User: The target is the cell envelope biogenesis protein TolA from Phenylobacterium.

Target sequence: MKVFVTSDGFTDYVVAVSSRAKALAAWGAHQDLFQTGGARETDDPELIAAASAQPGQVLRRPSTVTPLIPPKRASAKPAPPPPKPPVPTKPRGPTPAQLRKVAELEAELEATAERHAAELAVIAAEKRDLEQRRDASEAQFLSRRSELREALRKARLALR

Starting minibinder sequence: SARARRRLAAGGWEVSTPEENNATFGINMLRRLRRAGVSPEERARPYERHLRGFREFMRRLAQ

Backbone model:
């Protein structure tokens, strides 16, 4: 097991898995973040202890003042192209219709992302509820087994 | 276990699924692109590719 870390600039992610490909899959990334410098293997004892307590499970938290993966200049944001003096044949500016379309698309994009995040939060809550039901079922089984063992002990003593 | 989850939460950690991680990566990609001045239309396409690319990648891993 190796411990890998990545960051998207706002959230830090860590996972204990056997390979870089498994780490990428667990993070939900389709780009090779190790090749781009967006991910690394860590030897930080705190991160190893946390991630190894839940192998294969991604742990995430909001990035602190110092992200686990410092942004590189080339990978942090695209460099703006240097402005060349354009030689346009016609001056162009956005029309009111174009501005309204932009606002509509921004709203749709954010609403779509929020719906998806909300759906995944519901799924995560259902998973937690199933785990609690599993634990309760096991506790009930152990309690019933203990009661039956004691009753059997008493019944066997009565045969003597 | 519930005890292990409480200990992780005390350290600020939250367990998350690949689907939740992909969604969060995508939302934060939109934030970075907006801060860099990328137009809304130009932001929408890489976000859609990000969601689609993850589903394709996970499908290949399941084969």
């Amino acid at each position: 097991m190796k411990v890998f870390v990545t960051s998207d600039g706002f959230t830090d992610y860590v996972v204990a898995v056997s390979s870089r490909a498994k780490a990428l899959a667990a993070w939900g990334a389709h780009q090779d973040l190790f090749q781009t410098g967006g991910a690394r293997e860590t030897d930080d004892p705190e991160l190893i202890a946390a991630a190894s307590a839940q192998p294969g499970q991604v742990l995430r938290r909001p990035s602190t003042v110092t992200p686990l993966i410092p942004p590189k200049r080339a990978s942090a944001k695209p460099a703006p192209p240097p402005p060349k003096p354009p030689v346009p044949t016609k001056p162009r500016g956005p029309t009111p219709a174009q501005l309204r379309k932009v606002a509509e698309l921004e709203a749709e994009l954010e609403a779509t992302a929020e719906r998806h995040a909300a759906e995944l939060a519901v799924i995560a809550a259902e998973k937690r509820d199933l785990e609690q039901r599993r634990d309760a079922s096991e506790a009930q089984f152990l309690s019933r087994r203990s009661e039956l063992r004691e009753a059997l002990r008493k019944a066997r003593l009565a045969l003597r | 276990s519930a005890r292990a989850r409480r200990r992780l939460a005390a350290g600020g950690w939250e367990v998350s699924t690949p689907e939740e991680n992909n969604a969060t990566f995508g939302i934060n990609m939109l934030r970075r692109l907006r801060r860099a001045g990328v137009s809304p239309e130009e932001r929408a396409r890489p976000y859609e590719r990000h969601l689609r690319g993850f589903r394709e990648f996970m499908r290949r891993l399941a084969q």

Expert: Every structure and binding outcome discussed here is a computational prediction, not a measurement.

User: Would E19T with P40F make the binder better?

Expert: Probably not; it looks worse, so the starting design remains the reference. There, binder Pro40 in helix 3 rests against target Glu106, while binder Glu19 has no steady partner. The variant has no reliably modelled placement, and the loss can't be assigned to either change.

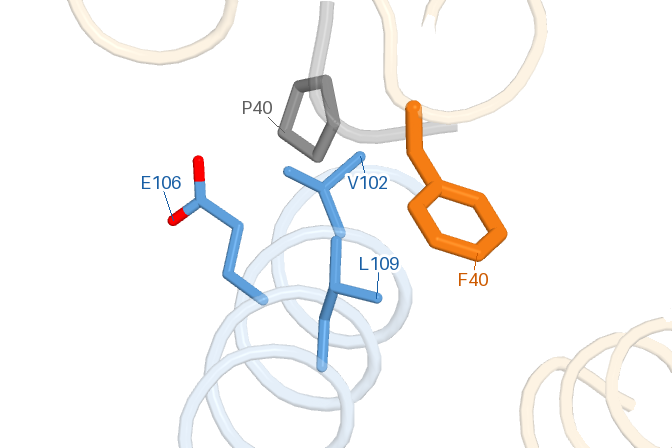
P40F overlaid on the reference pose, with the old side chain gray, the new one orange, and target Val102, Glu106 and Leu109 blue. These views use one predicted model apiece and draw its polar contacts as dashes; the description keeps to bonds found in a majority of the models.

User: Is the interaction with the target likely to be reinforced by N28D and Y47Q?

Expert: No, likely undermined. Binder Asn28 in helix 2 hydrogen-bonds to target Asp8 and lies against Phe10; binder Tyr47 in helix 3 touches target Leu109. The new contacts are uncertain, but an aspartate could repel Asp8, and glutamine offers less nonpolar surface than tyrosine.

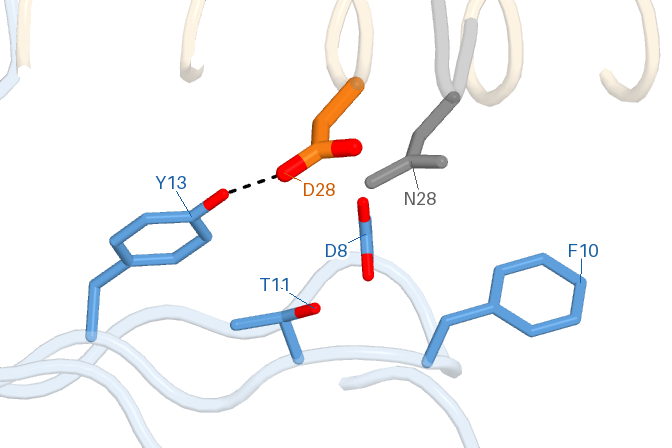
N28D with target Asp8, Phe10, Thr11 and Tyr13.

User: How would you classify the effect of E20N, L30W and P40M on affinity: enhancing, neutral or detrimental?

Expert: Detrimental, by prediction. Binder Glu20 and Leu30 in helix 2 only graze target Arg60 and Leu109, respectively, and binder Pro40 meets target Glu106. No dependable pose emerges to show whether the lost charge, the added bulk or the missing proline matters.

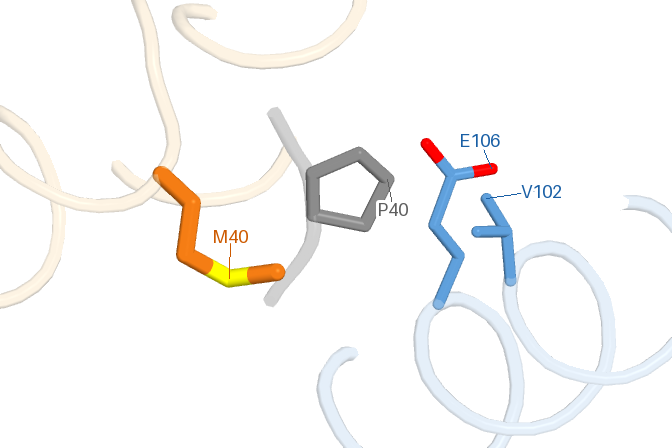
P40M overlaid on the reference pose, near target Val102 and Glu106.

User: Is I27A with F57M harmful or helpful to the complex?

Expert: Harmful, in the prediction. Binder Ile27 in helix 2 covers target Ala113, and binder Phe57 in helix 3 covers target Ala25. Trimming one side chain and removing the other's ring may weaken this nonpolar packing, though the variant can't be placed with confidence.

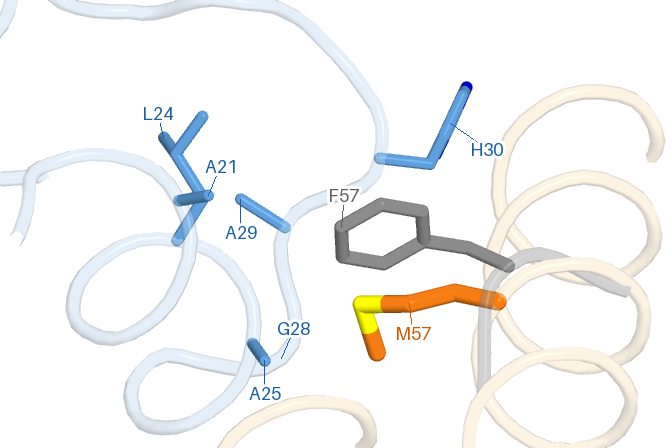
F57M overlaid on the reference pose, with target Ala21, Leu24, Ala25 and Gly28 to His30.

User: Would N28F alone make the binder better?

Expert: Probably not; it looks worse. Phenylalanine can't reproduce the hydrogen bond from binder Asn28 to target Asp8, and the binding mode becomes unclear. The site seems to suit a small polar group, despite the neighbouring ring of target Phe10.

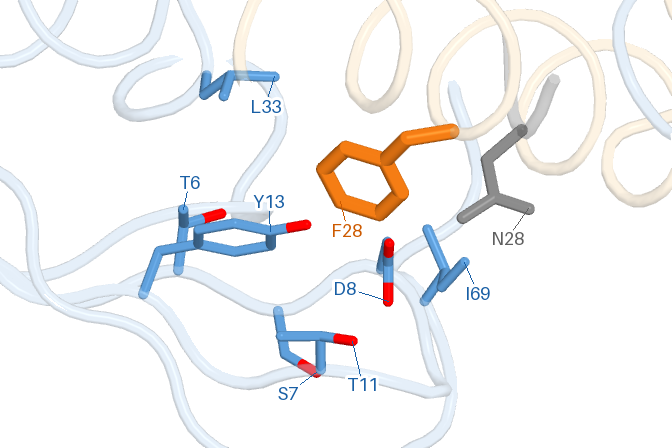
N28F among target residues including Thr6, Asp8, Thr11 and Tyr13.

User: Is G11L likely to reinforce the interaction?

Expert: Yes, likely reinforced, and by a large margin; this variant becomes the reference. Binder position 11, in helix 1, only brushes target Arg61 as either glycine or leucine, so the contacts don't explain the gain. One possibility is that leucine, which favors helices far more than glycine, steadies the binder itself.

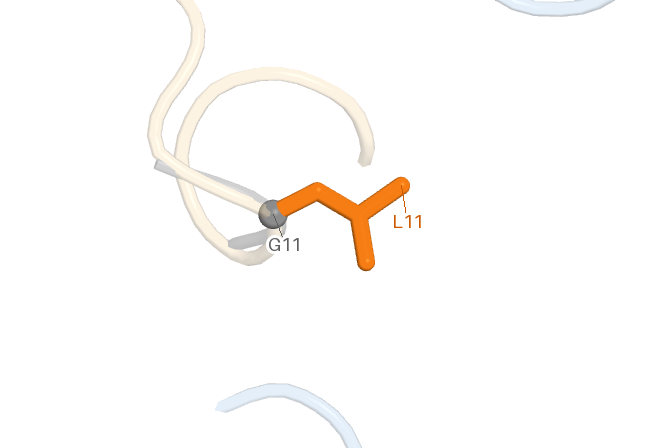
G11L with the old binder overlaid on the new pose, and no target residue near enough to draw.

User: Is the effect of F25K on affinity enhancing, neutral or detrimental?

Expert: Strongly detrimental, as modelled. Binder Phe25 in helix 2 nestles among target Thr6, Asp8, Tyr13 and Leu33. Lysine keeps only Tyr13, and binder Phe57 also loses target Leu24. This pocket probably needs nonpolar filling more than a positive charge near Asp8.

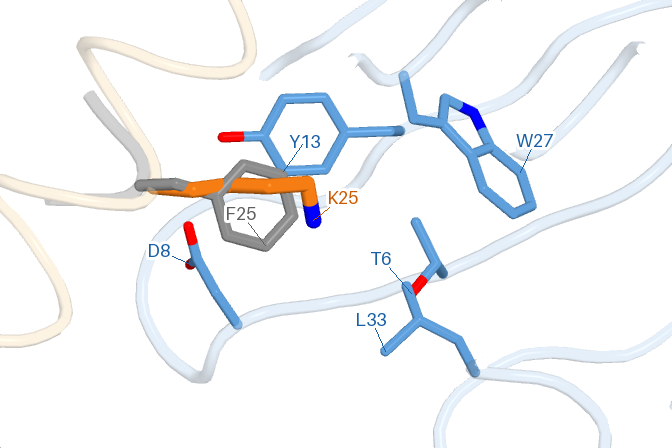
F25K in the variant's pose, with target Thr6, Asp8, Tyr13, Trp27 and Leu33.

User: Are L11E, R31M and Y47W together harmful or helpful?

Expert: They are predicted to be harmful. Binder position 11 still skims target Arg61, and binder Met31 in helix 2 lies on target Phe10 as the arginine did. Binder Tyr47 touches target Leu99 in this reference, whereas tryptophan meets Leu109. The binder shifts, gaining a hydrogen bond from its Asn22 to target His30 but losing packing at its Pro40 and Phe54. No single change can be blamed.

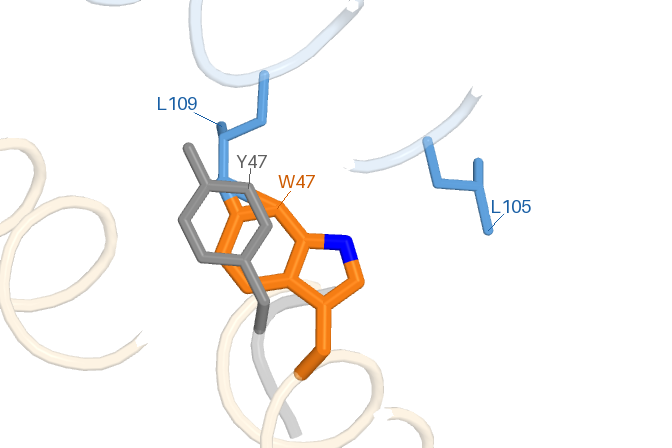
Y47W in the variant's pose, beside target Leu105 and Leu109.

User: Would N28R make the binder better?

Expert: Probably not; it looks far worse. Arginine might seem a natural partner for target Asp8, yet the variant finds no convincing pose. As with phenylalanine here, I infer that a large side chain fits poorly where binder Asn28 sits against target Asp8 and Phe10.

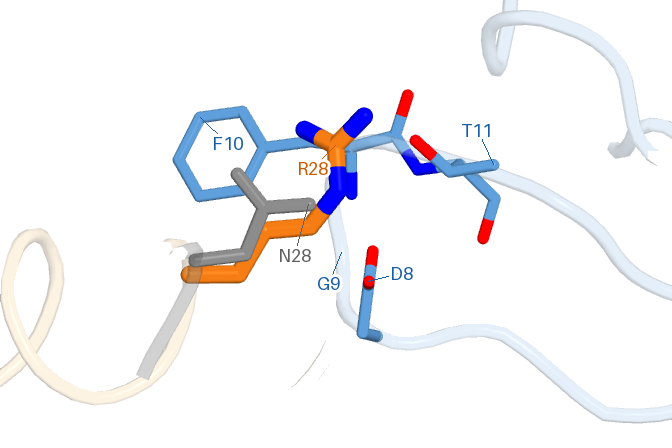
N28R overlaid on the reference pose, with target Asp8, Gly9, Phe10 and Thr11.

User: Is the interaction likely to be reinforced by F54L?

Expert: No, likely undermined. Binder Phe54 in helix 3 lies against target Gly28, while leucine merely grazes target His30. The pose moves, and binder Phe25, His50 and Phe57 lose their packing with target Leu33, His30 and Leu24, respectively. A flat ring may cover the exposed backbone at a glycine better than a branched side chain.

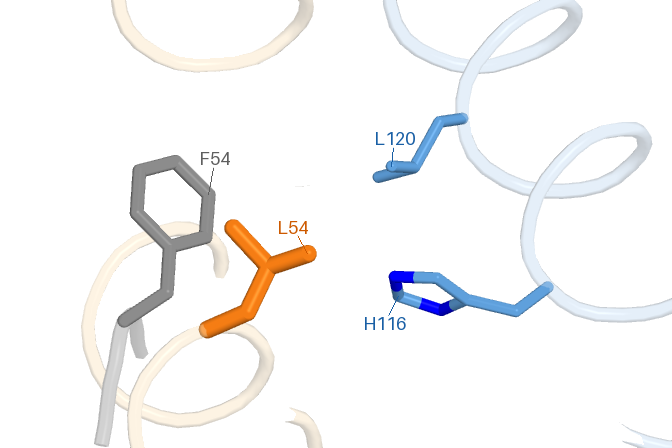
F54L in the variant's pose, with target His116 and Leu120.

User: How would you classify N21M with F57K: enhancing, neutral or detrimental?

Expert: Detrimental to predicted affinity. Binder Asn21 in helix 2 touches target Tyr13, Trp27 and Val58 and hydrogen-bonds to the backbone of Ala26; methionine retains only the aromatic neighbours. As lysine, binder position 57 moves from target Leu24 and Ala25 to the Gly28 to His30 loop. The pose shifts, and binder Asn22 and Thr24 lose hydrogen bonds too. Weaker polar anchoring may be the cause, but neither change is isolated.

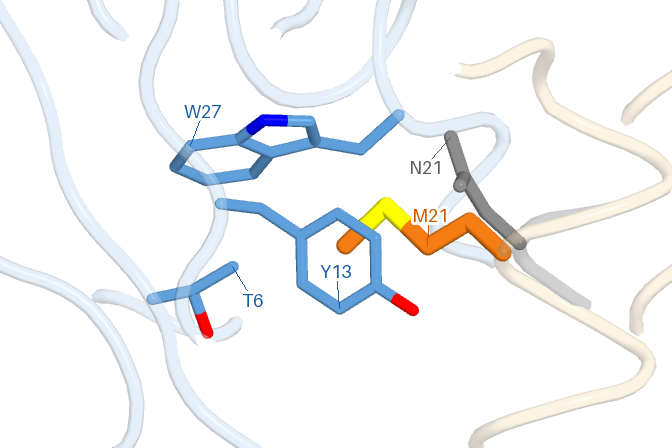
N21M in the variant's pose, with target Thr6, Tyr13 and Trp27.

User: Is combining F25A, R31I and M58W harmful or helpful to the complex?

Expert: Very harmful, the prediction says, with no trustworthy pose. Alanine would leave the pocket around binder Phe25 largely empty, a plausible cause. However, the variant also replaces binder Arg31, which lies on target Phe10, and enlarges binder Met58 in helix 3, which hardly reaches target Ala25.

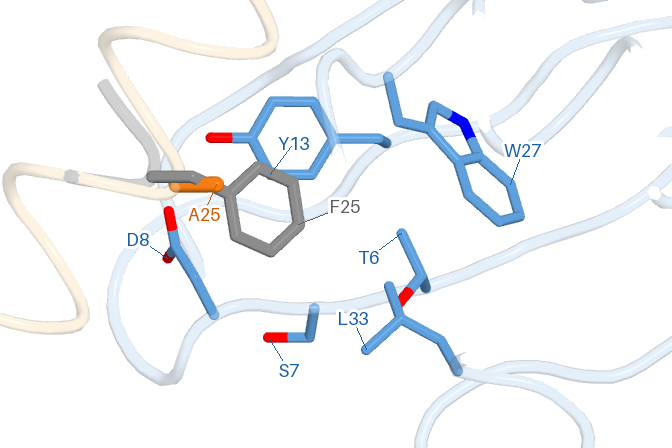
F25A overlaid on the reference pose, with target residues including Asp8, Tyr13, Trp27 and Leu33.

User: Would T24I, F54Y and M58Q make the binder better?

Expert: Probably, yes, and all three enter the reference. In helix 2, binder Ile24 trades threonine's hydrogen bond to target Arg60 for packing, while in helix 3 Tyr54 keeps a ring on target Gly28. Binder Gln58 also touches Gly28 and hydrogen-bonds to the backbone of target Leu24 and Ala29. Nearby, binder Phe57 leaves target Ala25 and gains Gln31 and Asp32, and binder Leu61 reaches target Leu24. The glutamine's bonds are an attractive explanation, though it is never tested alone.

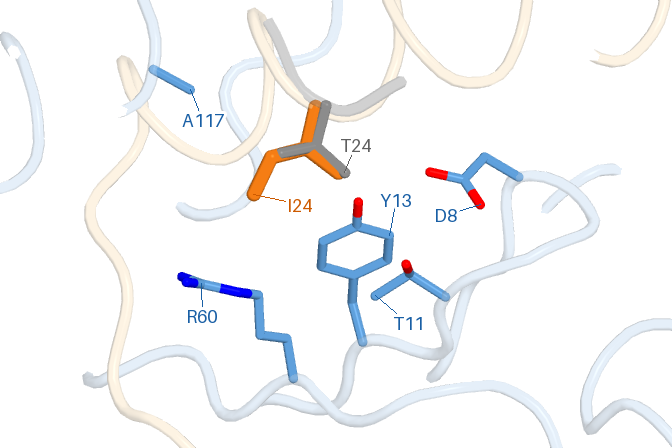
T24I in the variant's pose, with target Asp8, Thr11, Tyr13, Arg60 and Ala117.

User: Are L11F, E14D and E20D likely to reinforce the interaction?

Expert: No, they likely undermine it severely. Binder Glu14, in the loop after helix 1, pairs backbone to backbone with target Arg60 and forms a salt bridge with it. Binder Leu11 and Glu20 make only glancing contact. Aspartate keeps the charge with less reach, which could strain that bridge, but the variant's placement is too uncertain to tell.

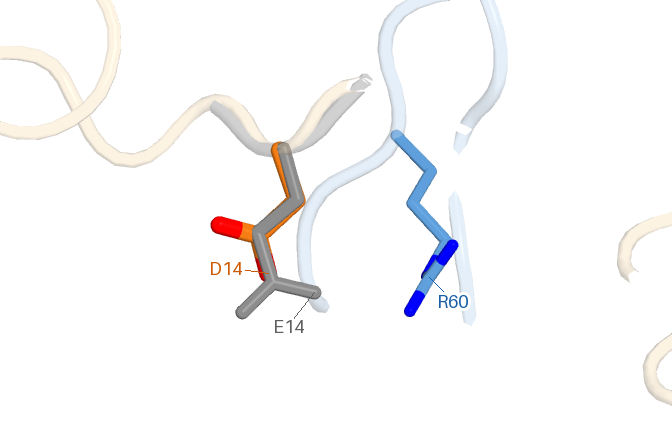
E14D overlaid on the reference pose, beside target Arg60.

User: Is I24T with F25M enhancing, neutral or detrimental for affinity?

Expert: Enhancing, as computed, and this becomes the reference. Restoring binder Thr24 restores its hydrogen bond to target Arg60. Binder Met25 keeps target Asp8 and Tyr13 and reaches Trp27 in place of Thr6, while binder Arg31 gains a salt bridge to target Glu114. A flexible nonpolar chain may fit the pocket well, although either change could account for the gain.

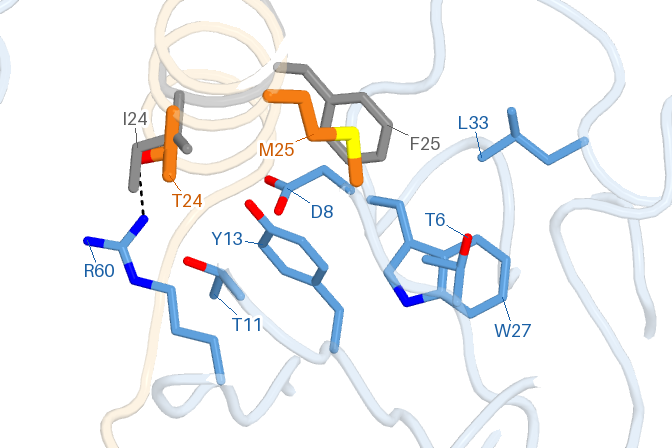
F25M and I24T with target residues including Asp8, Tyr13, Trp27 and Arg60.

User: Is G53N with F57M harmful or helpful?

Expert: It is expected to be very harmful. In helix 3, binder Asn53 presses on target His30, which glycine scarcely touched. Binder Met57 keeps target Ala29 to Asp32 but lacks phenylalanine's contact with Leu24. Elsewhere, binder Met25 loses target Trp27, and binder Ile27 leaves target Ala113 and Glu114 for Asp135. Added bulk at 53 or the lost ring at 57 may disturb packing farther away.

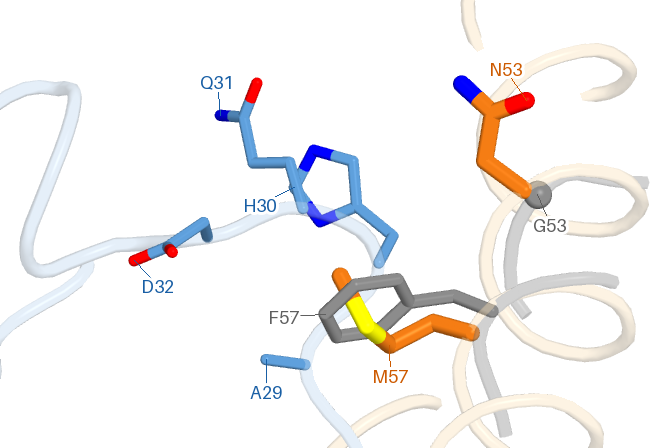
F57M and G53N in the variant's pose, with target Ala29, His30, Gln31 and Asp32.

User: Would L11I and Y54W make the binder better?

Expert: Probably not; it looks far worse. Binder position 11 stays at the fringe of target Arg61, but binder Trp54 only brushes target Gly28 and His30, where tyrosine sat against Gly28. The binder shifts: its Ile27 moves to target Asp135 and Ala136, and its Arg31 loses the bridge to target Glu114. Tryptophan may be too large here, though isoleucine could also contribute.

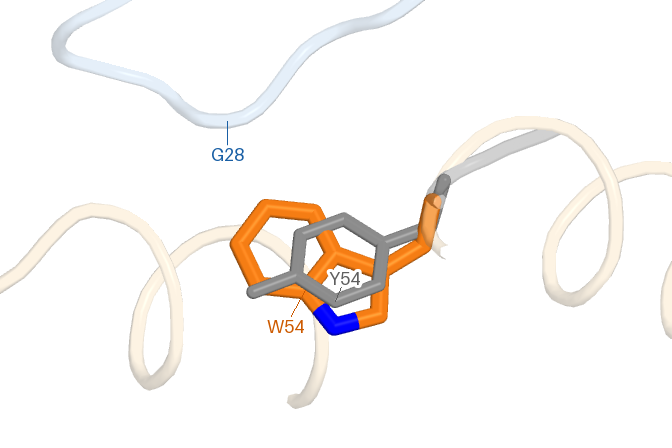
Y54W in the variant's pose, beside target Gly28.

User: Which design ranks best overall?

Expert: The reference reached with I24T and F25M, which is predicted to be far better than the start. It carries G11L, F25M, F54Y and M58Q, with position 24 back at its starting threonine.

Its sequence is: SARARRRLAALGWEVSTPEENNATMGINMLRRLRRAGVSPEERARPYERHLRGYREFQRRLAQ

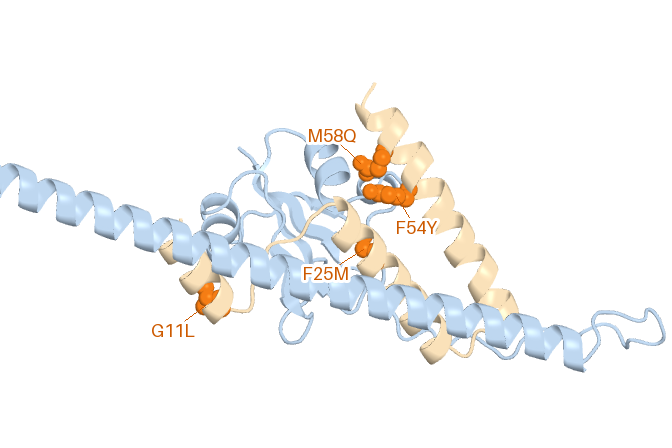
The whole final complex, with the target pale blue, the binder pale orange and side chains that differ from the start as orange spheres.

User: What does this target want from a binder?

Expert: The predictions favor a binder loop that runs along the target's Val58 to Arg61 stretch, with Trp13 supplying nonpolar bulk, Glu14 and Ser16 pairing through their backbones, and Glu14 bridging to target Arg60. Just before that loop they favor Leu11, despite its scant contact.

In binder helix 2, they favor small polar side chains around a nonpolar one. Asn21, Thr24 and Asn28 hydrogen-bond to target Ala26, Arg60 and Asp8, respectively, while binder Met25 fills the space by target Tyr13 and Trp27. Binder Arg31 lies on target Phe10 and pairs with Glu114. In binder helix 3, they favor aromatic Tyr54 and Phe57 against the target's Gly28 to Asp32 loop, with binder Gln58 bonding to the nearby target backbone.

The clearest things to avoid, from single changes, are lysine at binder position 25, phenylalanine or arginine at 28, and leucine at 54. Aspartate at 14, methionine at 21, tryptophan at 54 and replacements of binder Pro40 or Phe57 also look unfavorable, but those predictions come only from combined changes.